User: The target is a DUF2383 domain-containing protein from Siphonobacter.

Target sequence: MATEMENLIDQLDLLVKINIDRTNGYTVAARDVEDPQLKVLFEKLGKESEDFAEDLGEVLKKYKQTPPETGTTAARFHQFWIDIKEKLLGKDRDAILSSCEAGDETALATYTEALAHDKIQTLPGLQVLLEGQQTIIAQDLLLIQSLRKEEKNISQA

Starting nanobody, numbered sequentially: EVQLVESGGGVVQPGGSLRLSCAASGFPVSERVMYWYRQAAGIERELIASIRRSGRTIYVDSVKGRFTISRDNSENTMYLQMNSLRAEDTGLYYCAAWGVTDEDIVLYWGQGTLVTVSS

This is the structural model for those sequences.
């Protein structure tokens, strides 16, 4: 029915917004963080999400939808990027990484929800696109988590 | 007509190297996001590397540091340089190009090239 395809399109719209949020958050973090290793990583993650938002926007255009130009207005995502900005002022490396981890977890969950739509099985090109993007973000999350563990080990040494 | 043809697979010992090629026709390799996938027997096809239109590359952790994806726009060919090969790298390697047409979202696949890593 038209409802199932419309629900999938709504999920794709949300994925674009989440990648714009991720782009914006990591771009601000990369600009302002003092740790050069984190700056390089955050620059990479921001560009990555920008690329993902672009790819998904092309899909939305095919379905005659205007891709979002701004991120989500959900309080959780808005609070996340504000929280990163505040933690940059405090220069708390682990607090910044914790916010990144939470944001990446939310992004992965949103991909999982989109991939759970039965309609996706009729769209193998879209399915492969979403699975690839999800795989890359999952690796990013693991890296963020490992950097948090490294920080704790250094502090305890 | 869009066509992708892989080559360069073969039998190699652990620790060895191979270079896979993906010759494209019907589109410039610089204009599409392109991928390498691999498929081991009894397992679903998995992403291993991607090259963006900008030339930026992305790798899954299992191949990072060992595999290098590249492209040569003048030859219209994408490559996968595989070093330090392991038994678990054995499988059928596919290149793919992603695109959106007026009619559909498409993923073009090559036929694959077999890589066997065994002593």
């Amino acid at each position: 029915m038209a409802t199932e395809m419309e629900n999938l399109i709504d999920q794709l719209d949300l994925l674009v917004k989440i990648n714009i949020d991720r782009t914006n958050g990591y771009t601000v973090a990369a600009r302002d963080v003092e740790d050069p290793q984190l700056k390089v990583l955050f620059e990479k993650l921001g560009k990555e999400s920008e690329d993902f938002a672009e790819d998904l926007g092309e899909v939305l255009k095919k379905y005659k939808q205007t891709p979002p130009e701004t991120g989500t207005t959900a309080a959780r995502f808005h609070q996340f990027w504000i929280d990163i900005k505040e933690k940059l002022l405090g220069k708390d490396r682990d607090a910044i990484l914790s916010s990144c981890e939470a944001g990446d977890e939310t992004a992965l969950a949103t991909y999982t929800e989109a991939l759970a739509h039965d309609k996706i099985q009729t769209l193998p090109g879209l399915q492969v696109l979403l699975e690839g993007q999800q795989t890359i973000i999952a690796q990013d999350l693991l890296l963020i988590q490992s950097l948090r563990k490294e920080e704790k080990n250094i502090s305890q040494a | 007509e869009v066509q992708l043809v892989e080559s360069g697979g073969g039998v190699v010992q652990p620790g060895g190297s191979l270079r896979l090629s993906c010759a494209a026709s019907g589109f410039p390799v610089s204009e599409r996001v392109m991928y390498w996938y691999r498929q081991a027997a009894g397992i679903e096809r998995e992403l291993i590397a991607s090259i963006r239109r900008s030339g930026r590359t992305i790798y899954v952790d299992s191949v990072k540091g060992r595999f290098t994806i590249s492209r040569d726009n003048s030859e219209n060919t994408m490559y996968l340089q595989m070093n330090s090969l392991r038994a678990e790298d054995t499988g059928l390697y596919y290149c793919a190009a992603w695109g959106v047409t007026d009619e559909d979202i498409v993923l073009y696949w090559g036929q694959g090239t077999l890589v066997t890593v065994s002593s």

Model: None of these binders has been made or tested; every structure and binding effect is a prediction.

User: Judge the candidate with binder valine 33 to isoleucine and arginine 56 to alanine: does binding drop?

Model: No, predicted binding climbs, and this becomes the working design. In CDR1, Ile33 grazes target Asp55 as valine does, and also brushes Leu129. In CDR2, Ala56 gives up arginine's contact with target Lys47 and salt bridge to Asp51. Binder Trp98 and Leu107 gain contacts with target Gly125, though some packing elsewhere is lost. This candidate alone cannot show which substitution helps.

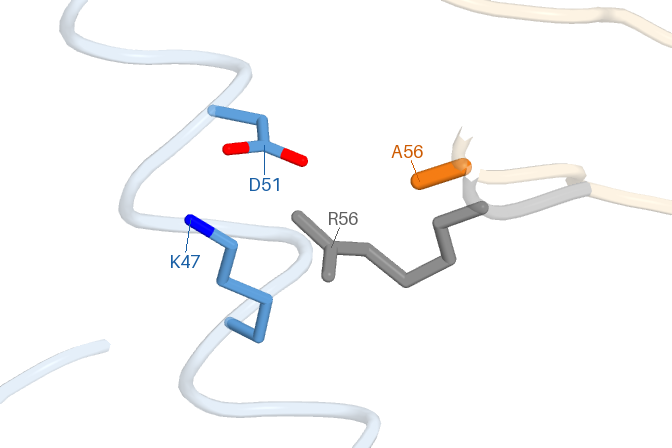
Arginine 56 to alanine, with the old side chain gray, the new one orange, and target Lys47 and Asp51 blue. In every panel, a dashed line is a polar contact in that particular model; some don't hold up in repeat predictions, and the text doesn't count them.

User: What does threonine 101 to glutamate, with isoleucine 105 to lysine, do to affinity?

Model: It lowers predicted affinity sharply. In the working design's CDR3, Thr101 makes a backbone hydrogen bond to target Lys62, and Ile105 rests against target Val59, Tyr63 and Gly125. The candidate has no reliable placement. A charge on that largely nonpolar patch is probably costly, but either substitution could be responsible.

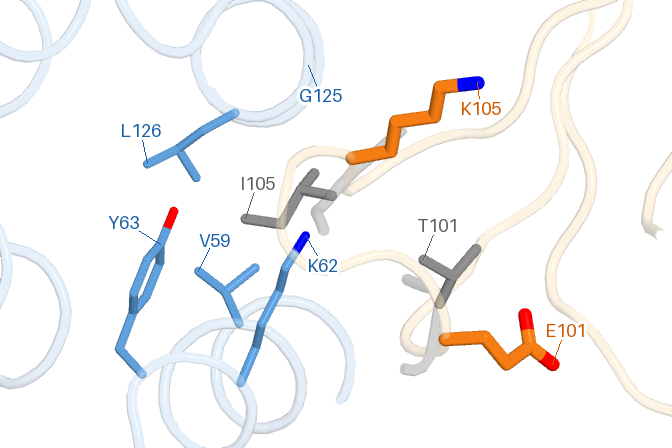
Isoleucine 105 to lysine and threonine 101 to glutamate, near target Val59, Lys62 and Tyr63.

User: Suppose isoleucine 105 to tyrosine were present. Would this be a poorer binder?

Model: Yes, a far poorer one is predicted, with no trustworthy bound structure. Tyrosine is uncharged, so the space by target Val59 and Tyr63 may also be selective for size and shape.

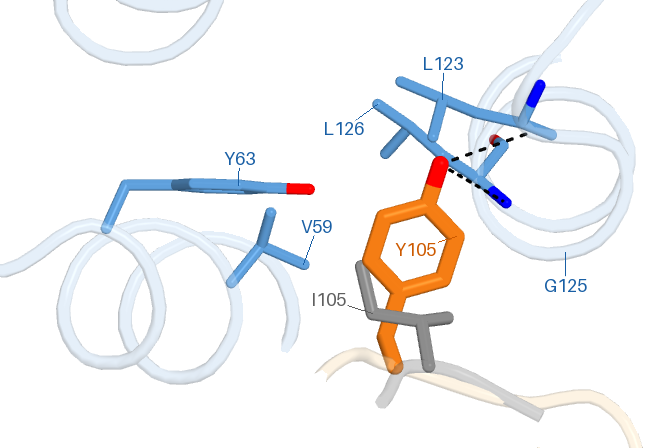
Isoleucine 105 to tyrosine, near target Val59, Tyr63 and Leu126.

User: Quick check on glycine 99 to glutamate: gain, loss, or wash?

Model: A large predicted loss. Gly99 in CDR3 has no lasting target contact and the candidate's docking is uncertain, so contacts don't explain it. The loop may need glycine's small size or backbone freedom.

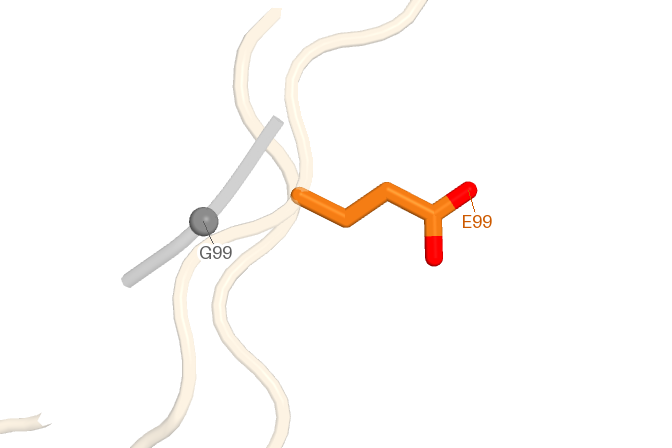
Glycine 99 to glutamate, with no target residue near enough to draw.

User: Should I expect tryptophan 98 to isoleucine to leave binding intact, or change it?

Model: Expect a large change for the worse. Trp98 in CDR3 lies against target Val59, Gly125 and Leu129 and hydrogen-bonds to the Gly125 backbone. Isoleucine lacks both the broad ring and its hydrogen-bond donor, which may be why no convincing complex emerges in this background.

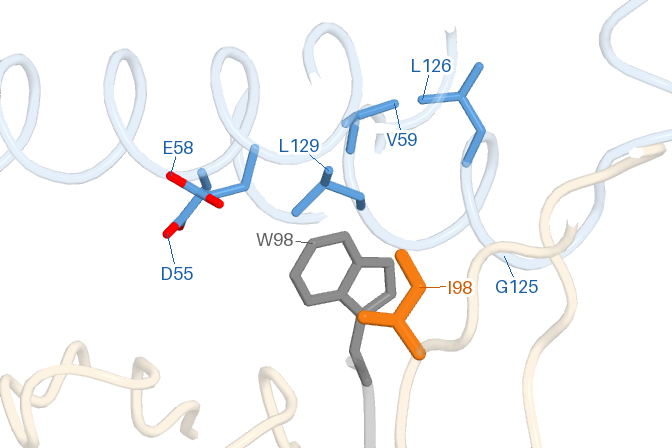
Tryptophan 98 to isoleucine, near target Val59, Gly125 and Leu129.

User: Judge alanine 56 back to arginine: does binding drop?

Model: No, modelled binding climbs, and Arg56 joins the working design. Where alanine makes no stable contact, arginine restores the salt bridge to target Asp51, apparently outweighing the like charge of nearby target Lys47. Only Ile33 now differs from the start, so the net gain belongs to it.

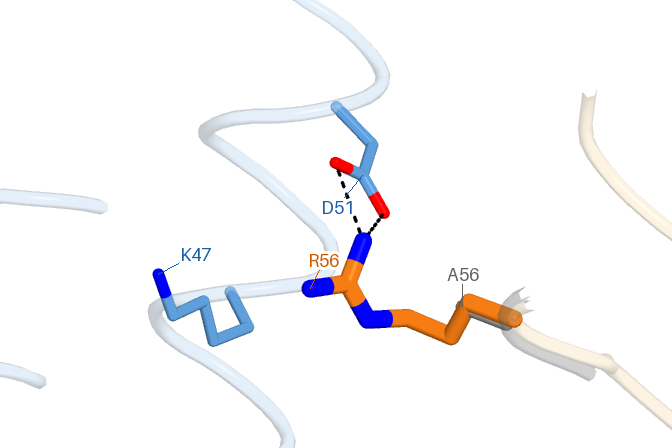
Alanine 56 to arginine, near target Lys47 and Asp51.

User: What does leucine 107 to phenylalanine do to affinity?

Model: Nothing meaningful; predicted affinity holds steady, and leucine stays. Leu107 in CDR3 touches target Gly125 and Val128, while phenylalanine keeps only Val128. Binder Ile105 gains target Leu126, but binder Arg53 loses its salt bridge to target Asp55. A larger hydrophobic group seems tolerated without benefit.

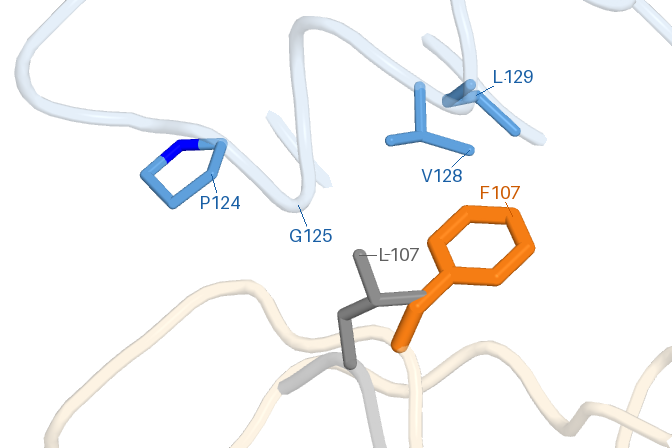
Leucine 107 to phenylalanine, near target Gly125 and Val128.

User: Suppose isoleucine 33 to valine and tryptophan 98 to isoleucine came together. Would the binder be poorer?

Model: No, it is predicted to be about as good, and the working design stands. Val33 still grazes target Asp55 but not Leu129. Ile98 trades tryptophan's contacts for target Asp55, while binder Tyr35 picks up Leu129. Given Ile98's earlier large loss, its effect appears to depend on context. Both Val33 and Arg56 differ from that candidate, so neither alone can be credited.

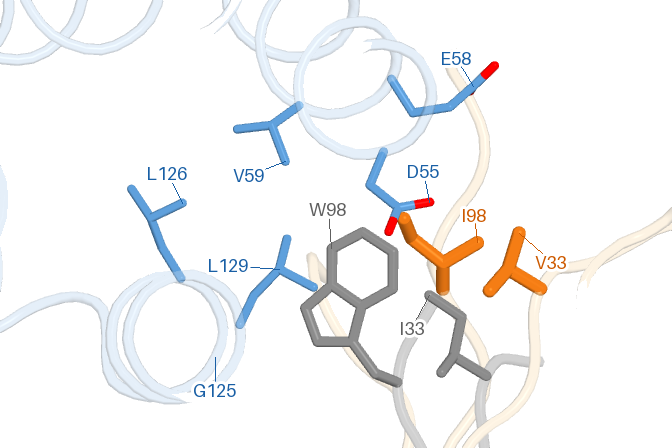
Tryptophan 98 to isoleucine and isoleucine 33 to valine, near target Asp55, Val59 and Leu129.

User: Isoleucine 33 to serine plus leucine 107 to asparagine: gain, loss, or wash?

Model: A heavy predicted loss, with no dependable binding geometry. Polar groups replace hydrophobic side chains near target Leu129 and Val128, plausibly weakening the packing along that helix. Their separate effects are unresolved.

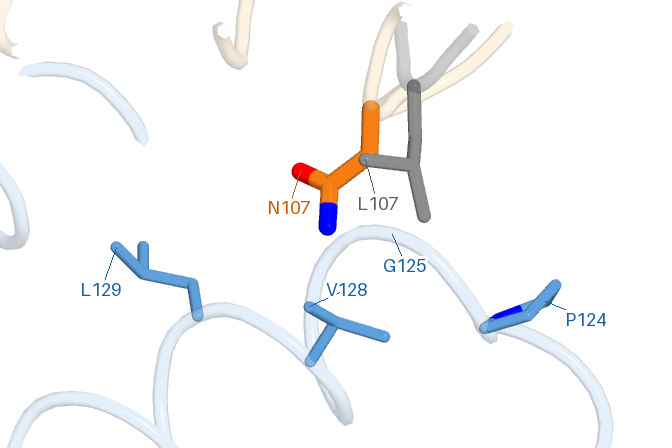
Leucine 107 to asparagine, near target Gly125, Val128 and Leu129.

User: Should I expect valine 100 to phenylalanine, with leucine 107 to valine, to leave binding intact?

Model: Yes, predicted binding stays intact, and neither is carried forward. In CDR3, Phe100 keeps valine's contacts with target Glu58 and Lys62 and adds Val59. Binder Val107 keeps target Gly125 and Val128 and adds Pro124. Binder Arg53 loses a salt bridge to target Glu58, perhaps offsetting the extra packing.

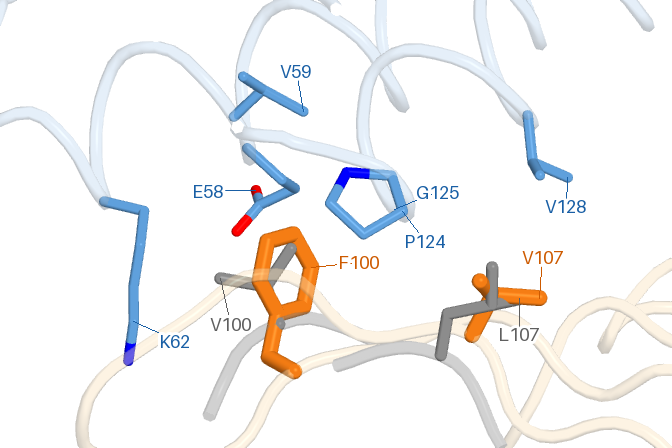
Leucine 107 to valine and valine 100 to phenylalanine, near target Val59, Lys62, Pro124 and Val128.

User: Judge leucine 107 to aspartate: does binding drop?

Model: Yes, computed binding drops steeply. Asp107 still meets target Gly125 and Val128, even adding a hydrogen bond to the Gly125 backbone, while binder Val100 loses target Glu58. Stripping water from a carboxylate beside Val128 probably costs more than that bond repays, consistent with the tolerance for phenylalanine and valine here.

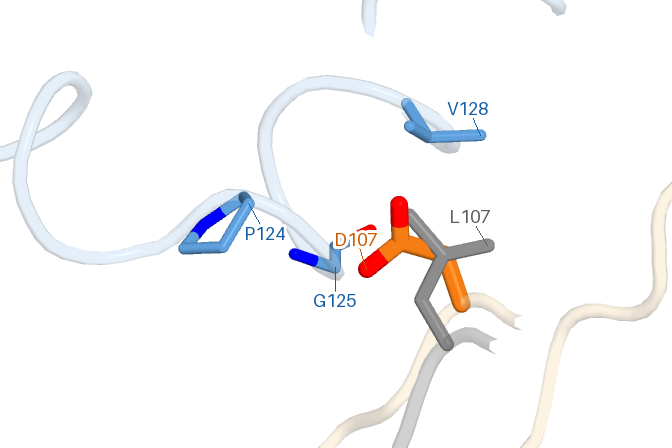
Leucine 107 to aspartate, near target Pro124, Gly125 and Val128.

User: What does arginine 52 to glutamine do to affinity?

Model: It raises predicted affinity, and Gln52 enters the working design. Arg52 in CDR2 forms salt bridges with target Asp51 and Asp55; with glutamine, the binder shifts and this residue leans on target Ile136. Binder Tyr35 reaches target Val128, and binder Arg53 nestles against target Asp51, hydrogen-bonding to its backbone. The salt bridges from Arg53 to target Glu58 and from binder Arg56 to target Asp51 disappear. The new seating seems worth more than the lost charge pairs.

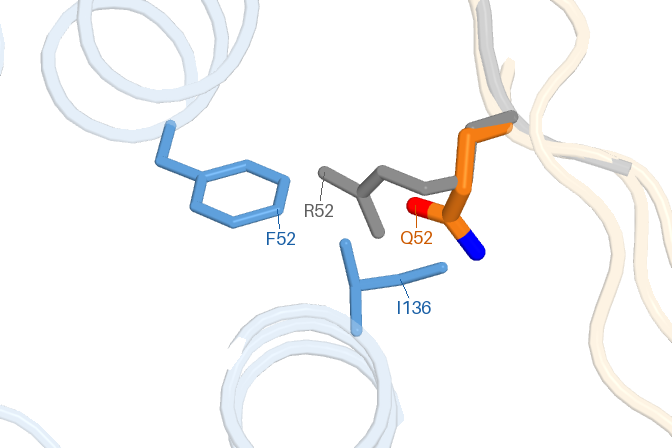
Arginine 52 to glutamine, with the old binder overlaid on the new pose, near target Phe52 and Ile136.

User: Suppose isoleucine 58 to tyrosine were present. Would the binder be poorer?

Model: No, it is modelled as about equally good, and isoleucine stays. Ile58 in CDR2 spans target Gly132, Thr135 and Ile136, whereas tyrosine retains only Thr135. Binder Ile105 gains target Lys62, possibly compensating.

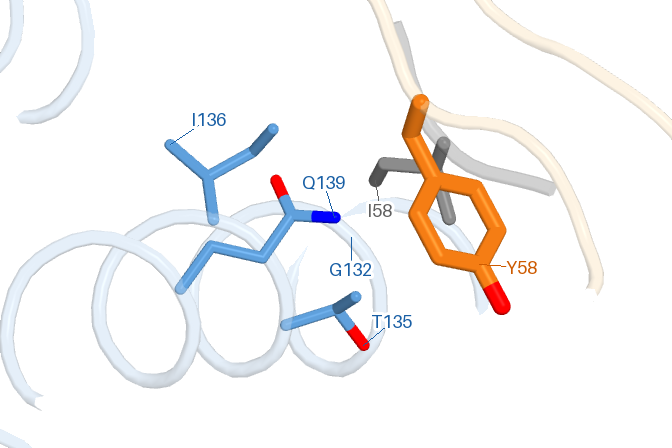
Isoleucine 58 to tyrosine, near target Gly132, Thr135 and Ile136.

User: Quick check on glutamate 103 to aspartate: gain, loss, or wash?

Model: A predicted wash, so glutamate remains. Either acid at this CDR3 position only skims target Lys62, so shortening it likely matters little.

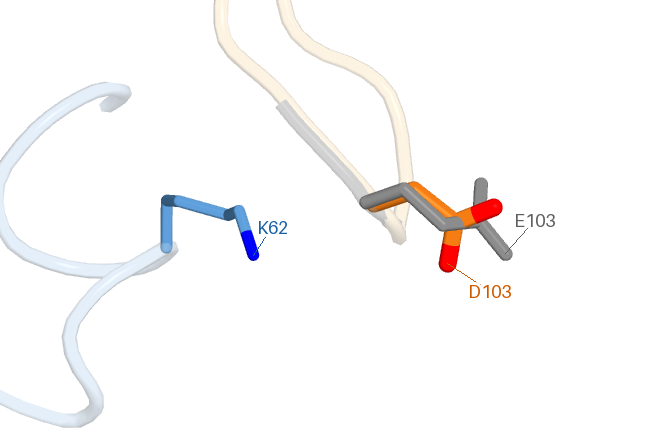
Glutamate 103 to aspartate, near target Lys62.

User: Should I expect arginine 56 to tyrosine to leave binding intact, or change it?

Model: Expect a change for the worse, so arginine stays. In the shifted pose, Arg56 forms salt bridges with target Glu48 and Asp140, touches Ile136 and hydrogen-bonds to Gln139. Tyrosine keeps the Ile136 and Gln139 contacts and adds target Lys44, but loses the charge pairing, which probably explains the decline.

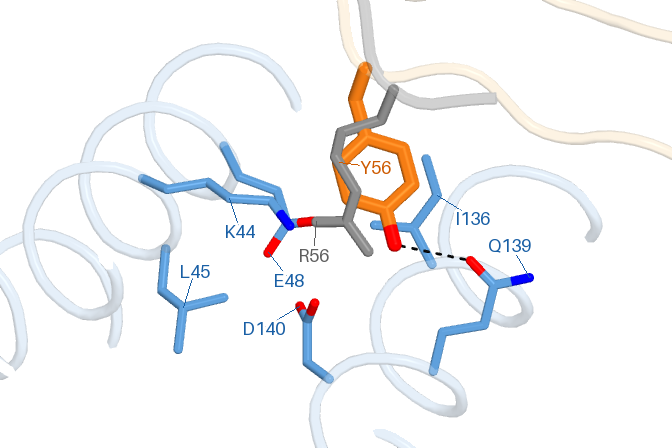
Arginine 56 to tyrosine, near target Lys44, Glu48, Ile136, Gln139 and Asp140.

User: Which design is best overall, and what does this target want?

Model: The best carries valine 33 to isoleucine and arginine 52 to glutamine. It is predicted to bind far better than the start, with a confidently modelled interface.

Its sequence: EVQLVESGGGVVQPGGSLRLSCAASGFPVSERIMYWYRQAAGIERELIASIQRSGRTIYVDSVKGRFTISRDNSENTMYLQMNSLRAEDTGLYYCAAWGVTDEDIVLYWGQGTLVTVSS

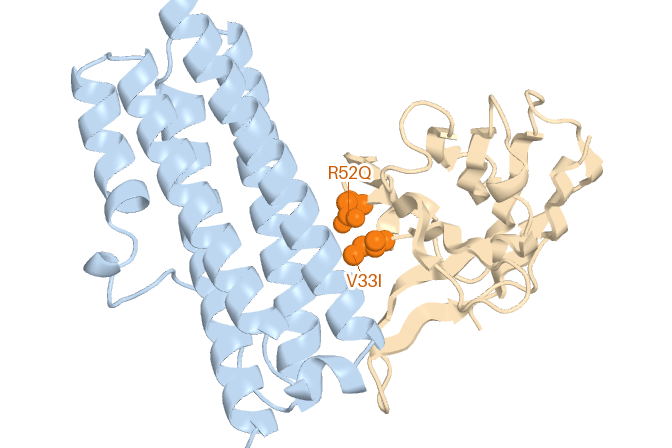
The final complex, with the target pale blue, the binder pale orange, and binder Ile33 and Gln52 as orange spheres.

The predictions favor hydrophobic CDR3 side chains against the target's helical patch of Val59, Tyr63, Gly125, Leu126, Val128 and Leu129. That means isoleucine at binder position 105, a nonpolar residue at 107, and tryptophan at 98, although isoleucine serves there in one background. They also favor Ile33 in CDR1 and keeping Gly99.

In CDR2, they favor neutral Gln52 against target Ile136 and positive Arg56 by target Glu48 and Asp140. Binder Arg53 pairs with target Asp51, Glu54 and Asp55, though no candidate varies it. Binder positions 58, 100 and 103 show some latitude.

They disfavor aspartate at 107, tyrosine at 105 or 56, and glutamate at 99, along with the combinations of Glu101 with Lys105 and Ser33 with Asn107.